Substitutions in a minibinder against methylglyoxal synthase

The starting design was a 72-residue minibinder that laid its first helix along a largely helical surface of methylglyoxal synthase from Gammaproteobacteria. All structures were computer-generated, and effects on binding were predicted from them rather than measured.

Target sequence: MEFISQPIPATKRVALVAHDNRKGALIEWCSRHRELLQRHRLVGTGTTGSKIEAATGLQVEKLLSGPMGGDQQLGARICQGEVDLLIFFWDPFEPMPHDPDVKALLRIAAVWNIPVACNGASADMMVQSVLMEREFEREVPDYQGYLAGR

Starting design: GPVPLEFLTEEEQIFDLAQMWILFNEFLKAYEKGDLARQERILAEFADKFGEENPIYQKALGFYKEAKAAAQ

Predicted starting complex, target first:
């Protein structure tokens, strides 16, 4: 596998996703960090994005809902270098219908080497990083090279 | 044509998934523009590479049927 360097920009493209029972926690987290988040570009699945906007006034680009394909849209953006941070409050107490989708998205985020937070503690640490407001380099797979060789 | 999953390495599985998601996103852009011909071409490419039984293909097919019905 070949790897190449790509920048994560100083202004982050932040994906905000939560399962139903976790939406309240994510919305409350966004409210606490509203001033920081408004300096970045936010994207969310349809219901999650709309609820965050209503509660906080933050501007959130809305993808489809998860069941309609929002997770696949998000995954595509990660693979294309269009998402810099993933805040994904998945529900650990509801395993079966969501487990393959959660696993797939987290695997893609890991391979494309973006920071991921799946709970409030991790998300708090993420936004406290000096890197949150800085451009920095990360290694990602050479996806086009992989396609050419296959 | 599609290769059964059990014959792919973990890396191949991940990159196949990435390609499926990218095709799905390109399909949605065509869907939003009402471009039926491009929707059909993307569906054909997806089916050729990954099969029509794939759940992502089935989602896209549902959108296409909706768009085709609305066009006529």
């Amino acid at each position: 596998m070949e790897f190449i360097s790509q920048p994560i920009p100083a202004t982050k493209r932040v994906a905000l996703v939560a399962h139903d029972n976790r939406k309240g926690a994510l919305i409350e987290w966004c409210s606490r960090h509203r001033e920081l988040l408004q300096r970045h570009r936010l994207v969310g699945t349809g219901t999650t994005g709309s609820k965050i906007e209503a509660a906080t006034g933050l501007q959130v680009e809305k993808l489809l809902s998860g069941p309609m394909g929002g997770d696949q849209q998000l995954g595509a953006r990660i693979c294309q270098g269009e998402v810099d941070l993933l805040i994904f409050f998945w529900d650990p107490f509801e395993p079966m219908p969501h487990d393959p989708d959660v696993k797939a998205l987290l695997r893609i985020a890991a391979v494309w080497n973006i920071p991921v937070a799946c709970n409030g503690a991790s998300a708090d640490m993420m936004v406290q990083s000096v890197l949150m407001e800085r451009e920095f380099e990360r290694e990602v797979p050479d996806y086009q090279g992989y396609l050419a060789g296959r | 044509g599609p290769v059964p999953l059990e014959f792919l390495t973990e890396e191949e599985q991940i990159f196949d998934l990435a390609q499926m998601w990218i095709l799905f996103n390109e399909f949605l852009k065509a869907y939003e523009k009402g471009d039926l011909a491009r929707q059909e071409r993307i569906l054909a490419e997806f089916a050729d590479k990954f099969g029509e039984e794939n759940p992502i293909y089935q989602k896209a097919l549902g959108f296409y049927k909706e768009a085709k019905a609305a066009a006529q």

Along that helix, binder Ile14, Phe15, Leu17 and Ala18 met a hydrophobic patch that included target Ile108, Val111, Trp112 and Tyr143. Later turns ran past target Ala76, Gln72 and Leu64, while the binder's third helix reached target Met68. Every substitution below was made in the binder, and the parent sequence means the best design at that point.

1. The first mutant carried p.Phe27Asn, at a first-helix position with no stable target contact. Predicted engagement of the target intensified, and this became the parent sequence. Asn27 made no lasting contact either, but binder Phe24 gained target Leu64 while binder Lys59 loosened from target Pro67 and Met68. The benefit was presumably indirect.

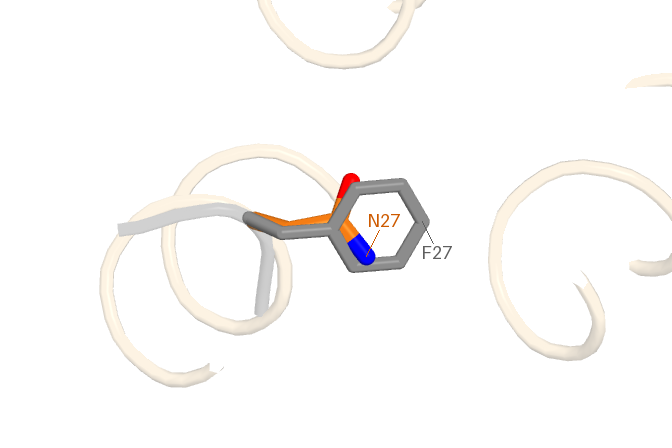
The site of p.Phe27Asn, with the old side chain gray and the new one orange; target residues, blue in close-ups, are too distant to appear here. The close-ups each come from a single predicted structure, whose polar contacts are dashed; the description keeps to bonds found in a majority of the models.

2. The substitution p.Asn25Tyr enlarged a residue that rested on target Ala76. The mutant was predicted to stick about as well as the parent sequence and was not kept. Tyr25 lay against target Gln73, Ala76 and Arg77 and hydrogen-bonded to Arg77 and Glu82. Binder Ala18, however, lost target Cys79 and Tyr143, perhaps cancelling the gain.

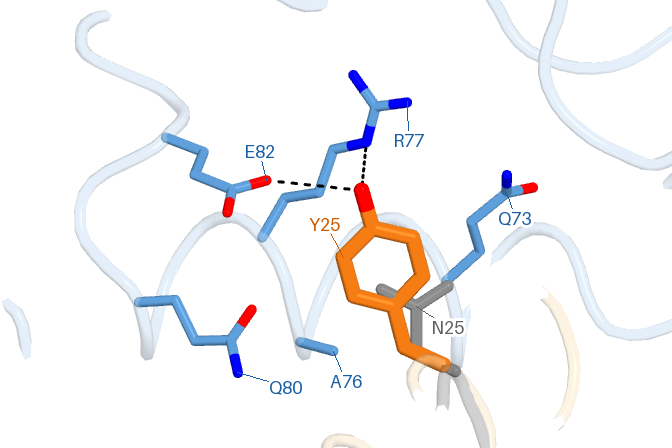
The site of p.Asn25Tyr, with target Gln73, Ala76, Arg77 and Glu82.

3. Next, p.Phe15Glu and p.Ile22Tyr came together. Phe15 had nestled among target Met1, Trp112, Pro141, Tyr143 and Tyr146, and Ile22 against target Ala76, Gln80 and Tyr143. The mutant was expected to bind less avidly than the parent sequence and was dropped. Glu15 held no stable contact, and Tyr22 shifted to target Leu147. A carboxylate probably suited the aromatic pocket poorly, though neither substitution was tested alone.

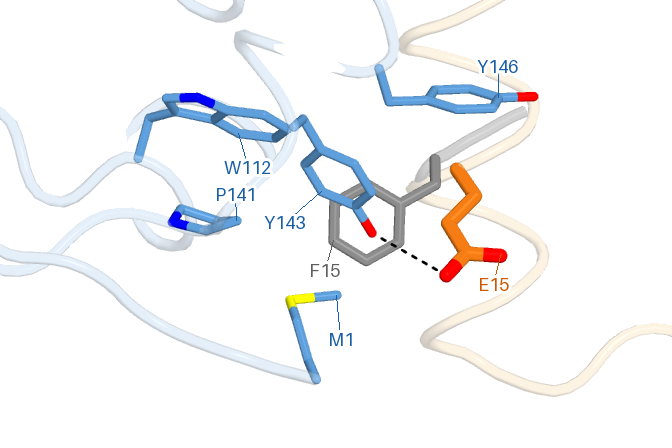
The site of p.Phe15Glu, with target Met1, Trp112, Pro141, Tyr143 and Tyr146.

4. With p.Leu28Thr, a residue touching target Leu64 and Gln73 became smaller and more polar. Computed affinity seemed about the same, so the parent sequence stayed. Thr28 still met Leu64, and binder Phe24 and Asn25 picked up Gln73, possibly compensating.

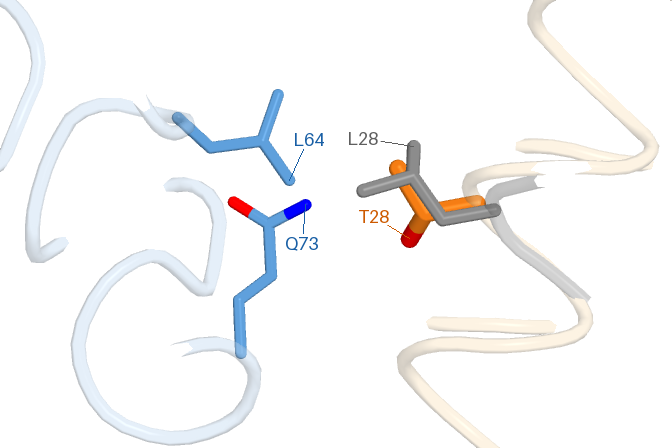
The site of p.Leu28Thr, with target Leu64 and Gln73.

5. In the third helix, p.Lys59Trp replaced a lysine that only grazed target Gly66 to Gly69 and Gln72. Predicted binding was severely impaired, and the mutant was discarded. Trp59 pressed against target Pro67 and Met68 and hydrogen-bonded to the Met68 backbone, but binder Phe24 lost target Leu64 and binder Ile56 lost target Gln72. The bulky ring may have displaced more useful packing.

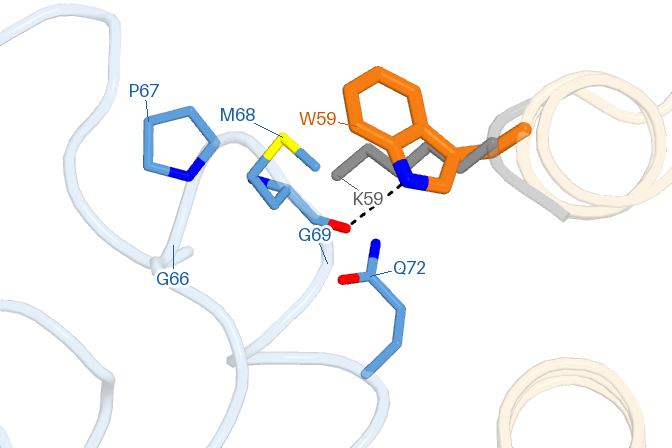
The site of p.Lys59Trp, with target Gly66 to Gly69 and Gln72.

6. The substitution p.Phe63Val removed a ring lying on target Leu64 and Met68. It weakened the modelled interaction, and Phe63 was retained. Val63 had no consistent partner, probably being too short to reach that loop.

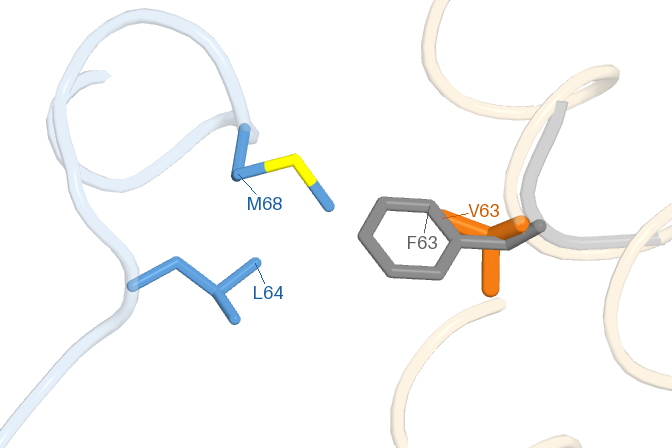
The site of p.Phe63Val, with target Leu64 and Met68.

7. The p.Trp21Asn mutant exchanged a large side chain that spanned target Gln72, Gly75, Ala76, Ala104, Leu105 and Ile108. Predicted engagement intensified, making this the new parent sequence. Asn21 kept only Gln72, Gly75 and Ala76, while binder Lys59 gained hydrogen bonds to target Gln72 and the Gly66 backbone. Tryptophan may have crowded the site, so that a smaller residue let the binder settle better.

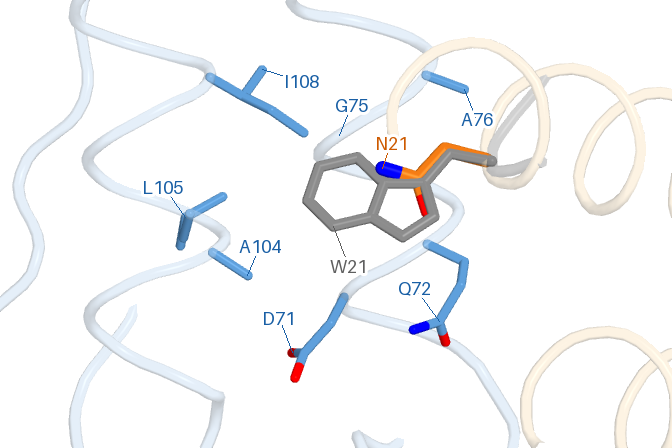
The site of p.Trp21Asn, with target Gln72, Gly75, Ala76, Ala104, Leu105 and Ile108.

8. With p.Phe63Glu, an acid replaced the ring covering target Leu64 and Met68. This mutant was predicted to stick less well than the parent sequence and was set aside. Glu63 merely brushed both residues. Like valine, it suggested that this spot needed a large nonpolar side chain.

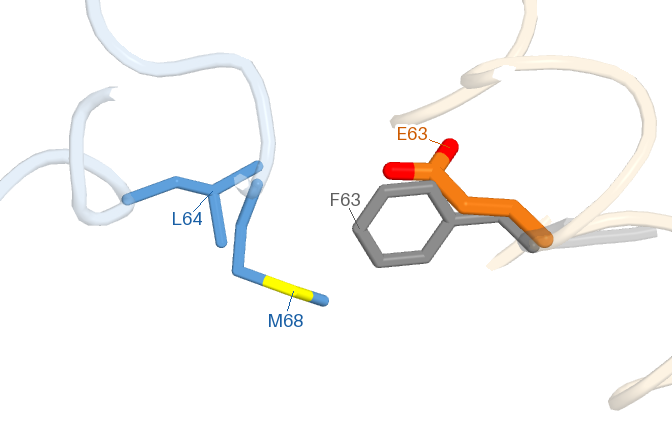
The site of p.Phe63Glu, with target Leu64 and Met68.

9. The substitution p.Phe24Asn altered a residue seated against target Leu64, Gly69 and Gln72. The mutant was expected to bind far less avidly than the parent sequence and was rejected. Asn24 only skimmed Gly69 and Gln72, and binder Lys59 lost its hydrogen bonds to target Gly66 and Gln72. The ring probably supplied packing and also steadied its neighbours.

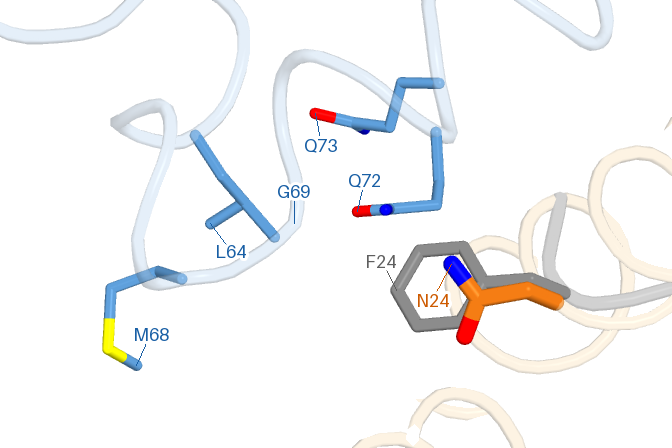
The site of p.Phe24Asn, with target Leu64, Gly69 and Gln72.

10. The charge reversal p.Glu10Lys changed the salt-bridge partner of target Arg107. Predicted affinity appeared much the same, and the parent sequence stood. Lys10 hardly reached Arg107, suggesting that the bridge contributed little, as is common where water competes for the charges.

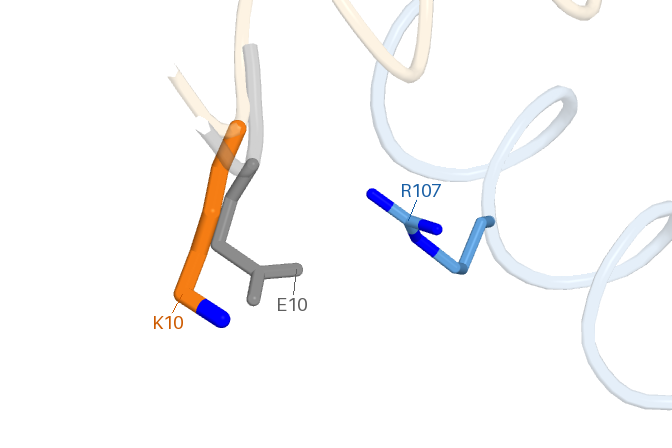
The site of p.Glu10Lys, with target Arg107.

11. One mutant combined p.Asp16Asn and p.Asn21Glu. Asp16 had formed a salt bridge with target Arg150, and Asn21 had touched target Gln72, Gly75 and Ala76. Modelled binding was essentially unchanged, and the pair was not adopted. Glu21 kept the same partners. Asn16 let go of Arg150, but binder Glu12 took over the bridge, which may have offset the loss.

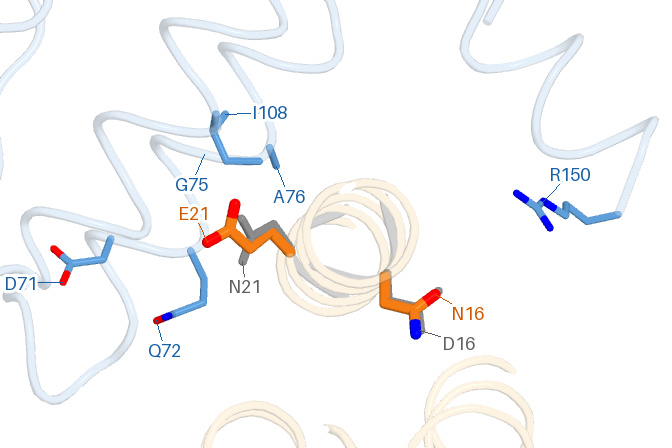
The sites of p.Asn21Glu and p.Asp16Asn, with target Gln72, Gly75, Ala76 and Arg150.

12. Then p.Asp16Asn was paired with p.Leu28Val. Asp16 had bridged to target Arg150, and Leu28 had leaned on target Leu64 and Gln73. Together they strengthened the predicted interaction, and both entered the parent sequence. Asn16 had no lasting contact, and Val28 kept Leu64. Binder Phe24 and Asn25 closed on Gln73, Asn25 with a hydrogen bond. Valine may have made room for them, but threonine had produced a similar shift without benefit, and neither substitution could be credited alone.

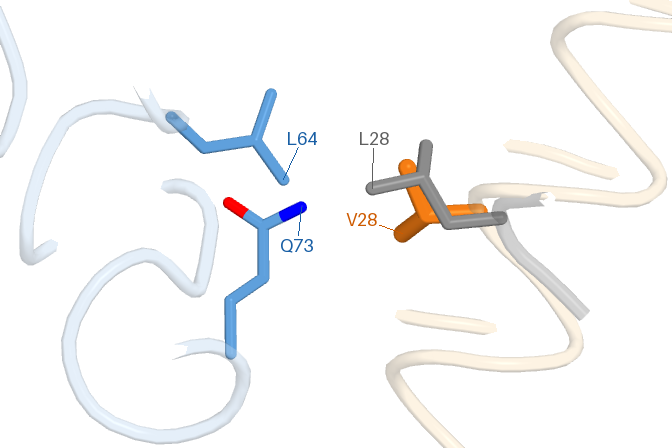
The site of p.Leu28Val, with target Leu64 and Gln73.

13. The next mutant bore p.Glu6Gly and p.Gln19Arg. Glu6 sat in a loop without a regular target partner, while Gln19 made a backbone hydrogen bond with target Tyr143. Predicted engagement persisted largely unchanged, and neither was kept. Gly6 remained unengaged, Arg19 grazed Tyr143, and binder Glu10 lost its bridge to target Arg107. These polar links seemed dispensable.

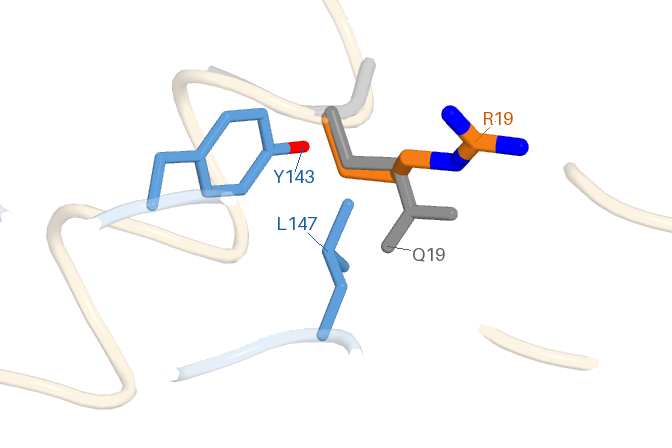
The site of p.Gln19Arg, with target Tyr143 and Leu147.

14. The substitution p.Ile14Trp enlarged a residue lodged against target Arg107, Ile108 and Val111. The mutant was predicted to stick less well than the parent sequence and was dropped. Trp14 reached target Met1 but gave up Ile108, and binder Glu10 parted from Arg107. The broad ring probably fitted this patch less snugly than isoleucine.

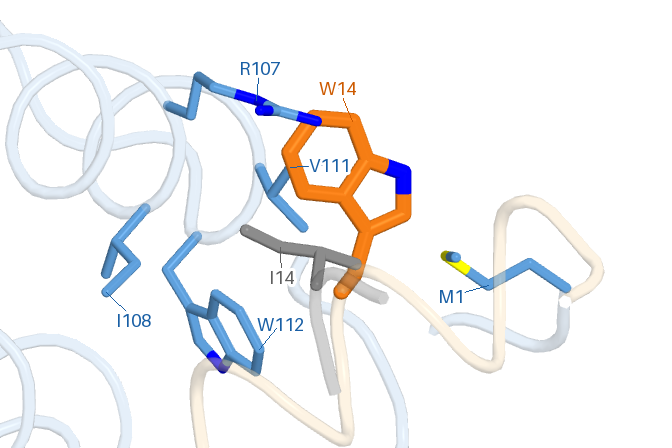
The site of p.Ile14Trp, with target Met1, Arg107, Ile108 and Val111.

15. Together, p.Glu10Pro and p.Phe15Met changed the partner of target Arg107 and the ring in the pocket around target Trp112. The mutant was expected to bind about as well as the parent sequence, which stayed. Pro10 scarcely met Arg107, Met15 preserved the pocket contacts, and binder Glu11 hydrogen-bonded to the backbone of target Met1. Flexible, nonpolar methionine apparently stood in for the ring.

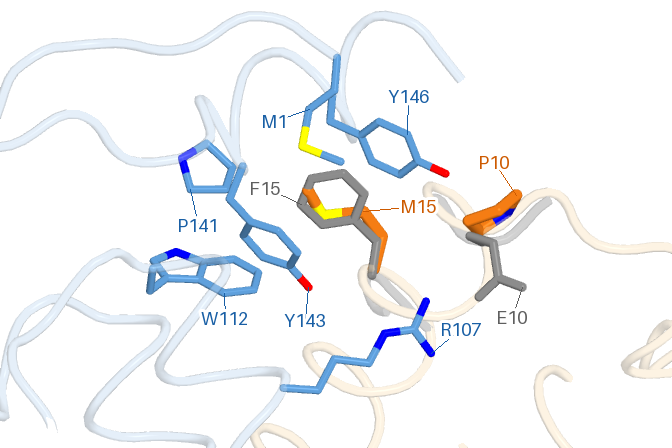
The sites of p.Phe15Met and p.Glu10Pro, with target Met1, Arg107, Trp112 and Tyr143.

16. Alone, p.Gln19Arg again replaced the residue with a backbone hydrogen bond to target Tyr143. Computed affinity seemed level with that of the parent sequence, which was retained. Arg19 only brushed Tyr143, binder Ala18 slipped off it, and binder Glu10 lost target Arg107. None of these contacts appeared decisive.

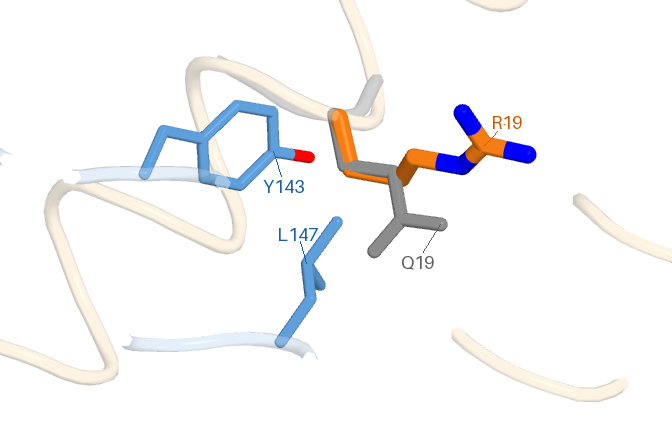
The site of p.Gln19Arg alone, with target Tyr143 and Leu147.

17. By itself, p.Phe15Met replaced the ring among target Met1, Trp112, Pro141, Tyr143 and Tyr146. Predicted binding was effectively unchanged, and Phe15 stayed. Met15 touched the same residues, suggesting that hydrophobic filling mattered more than aromaticity.

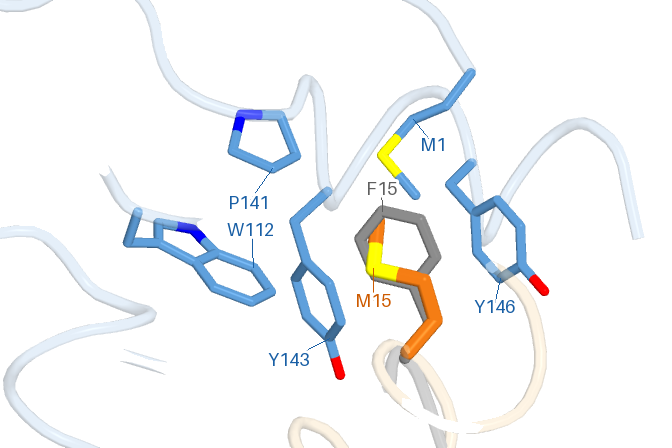
The site of p.Phe15Met, with target Met1, Trp112, Pro141, Tyr143 and Tyr146.

18. The substitution p.Asn25Ser shortened a residue that touched target Ala76 and hydrogen-bonded to target Gln73. It left the modelled interaction about as strong and was not adopted. Ser25 just skimmed Ala76, and binder Glu10 lost target Arg107. With tyrosine also tolerated earlier, this position seemed permissive.

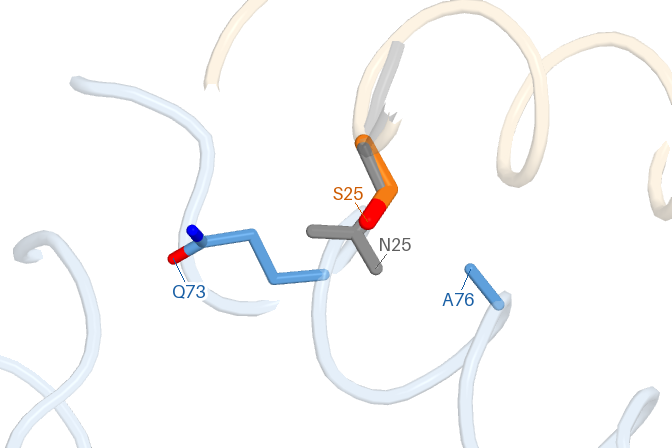
The site of p.Asn25Ser, with target Gln73 and Ala76.

The best design was mutant 12, which carried p.Asp16Asn, p.Trp21Asn, p.Phe27Asn and p.Leu28Val and was predicted to bind far better than the start. In its confidently modelled interface, binder Glu12 formed a salt bridge with target Arg150, as did binder Lys59 with target Asp101.

Final design: GPVPLEFLTEEEQIFNLAQMNILFNENVKAYEKGDLARQERILAEFADKFGEENPIYQKALGFYKEAKAAAQ

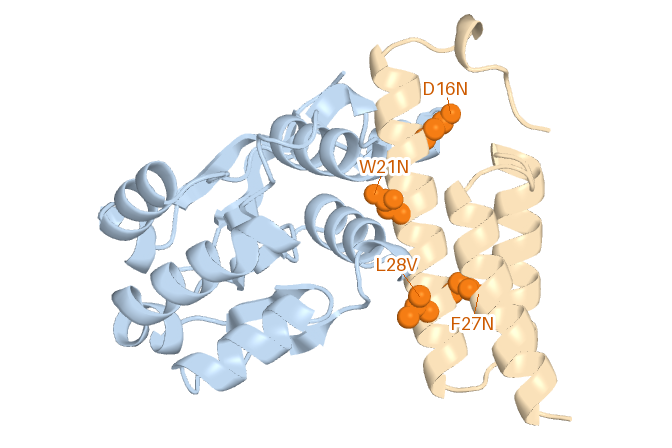
The whole final complex, with the target pale blue, the binder pale orange and side chains that differ from the start as orange spheres.

Overall, the predictions favored an interface carried by well-fitted hydrophobic residues: binder Phe24 and Phe63 against the target's Leu64 to Gly69 loop, phenylalanine or methionine at binder position 15 beside target Trp112, and compact Ile14 on target Ile108 and Val111. Elsewhere in the binder, they favored asparagine or glutamate over tryptophan at 21, asparagine at 27, flexible lysine at 59, and Asn16 together with Val28, while positions 10, 19 and 25 tolerated change. They argued against tryptophan at 14, 21 or 59, against small or polar replacements at 24 or 63, and probably against an acid at 15.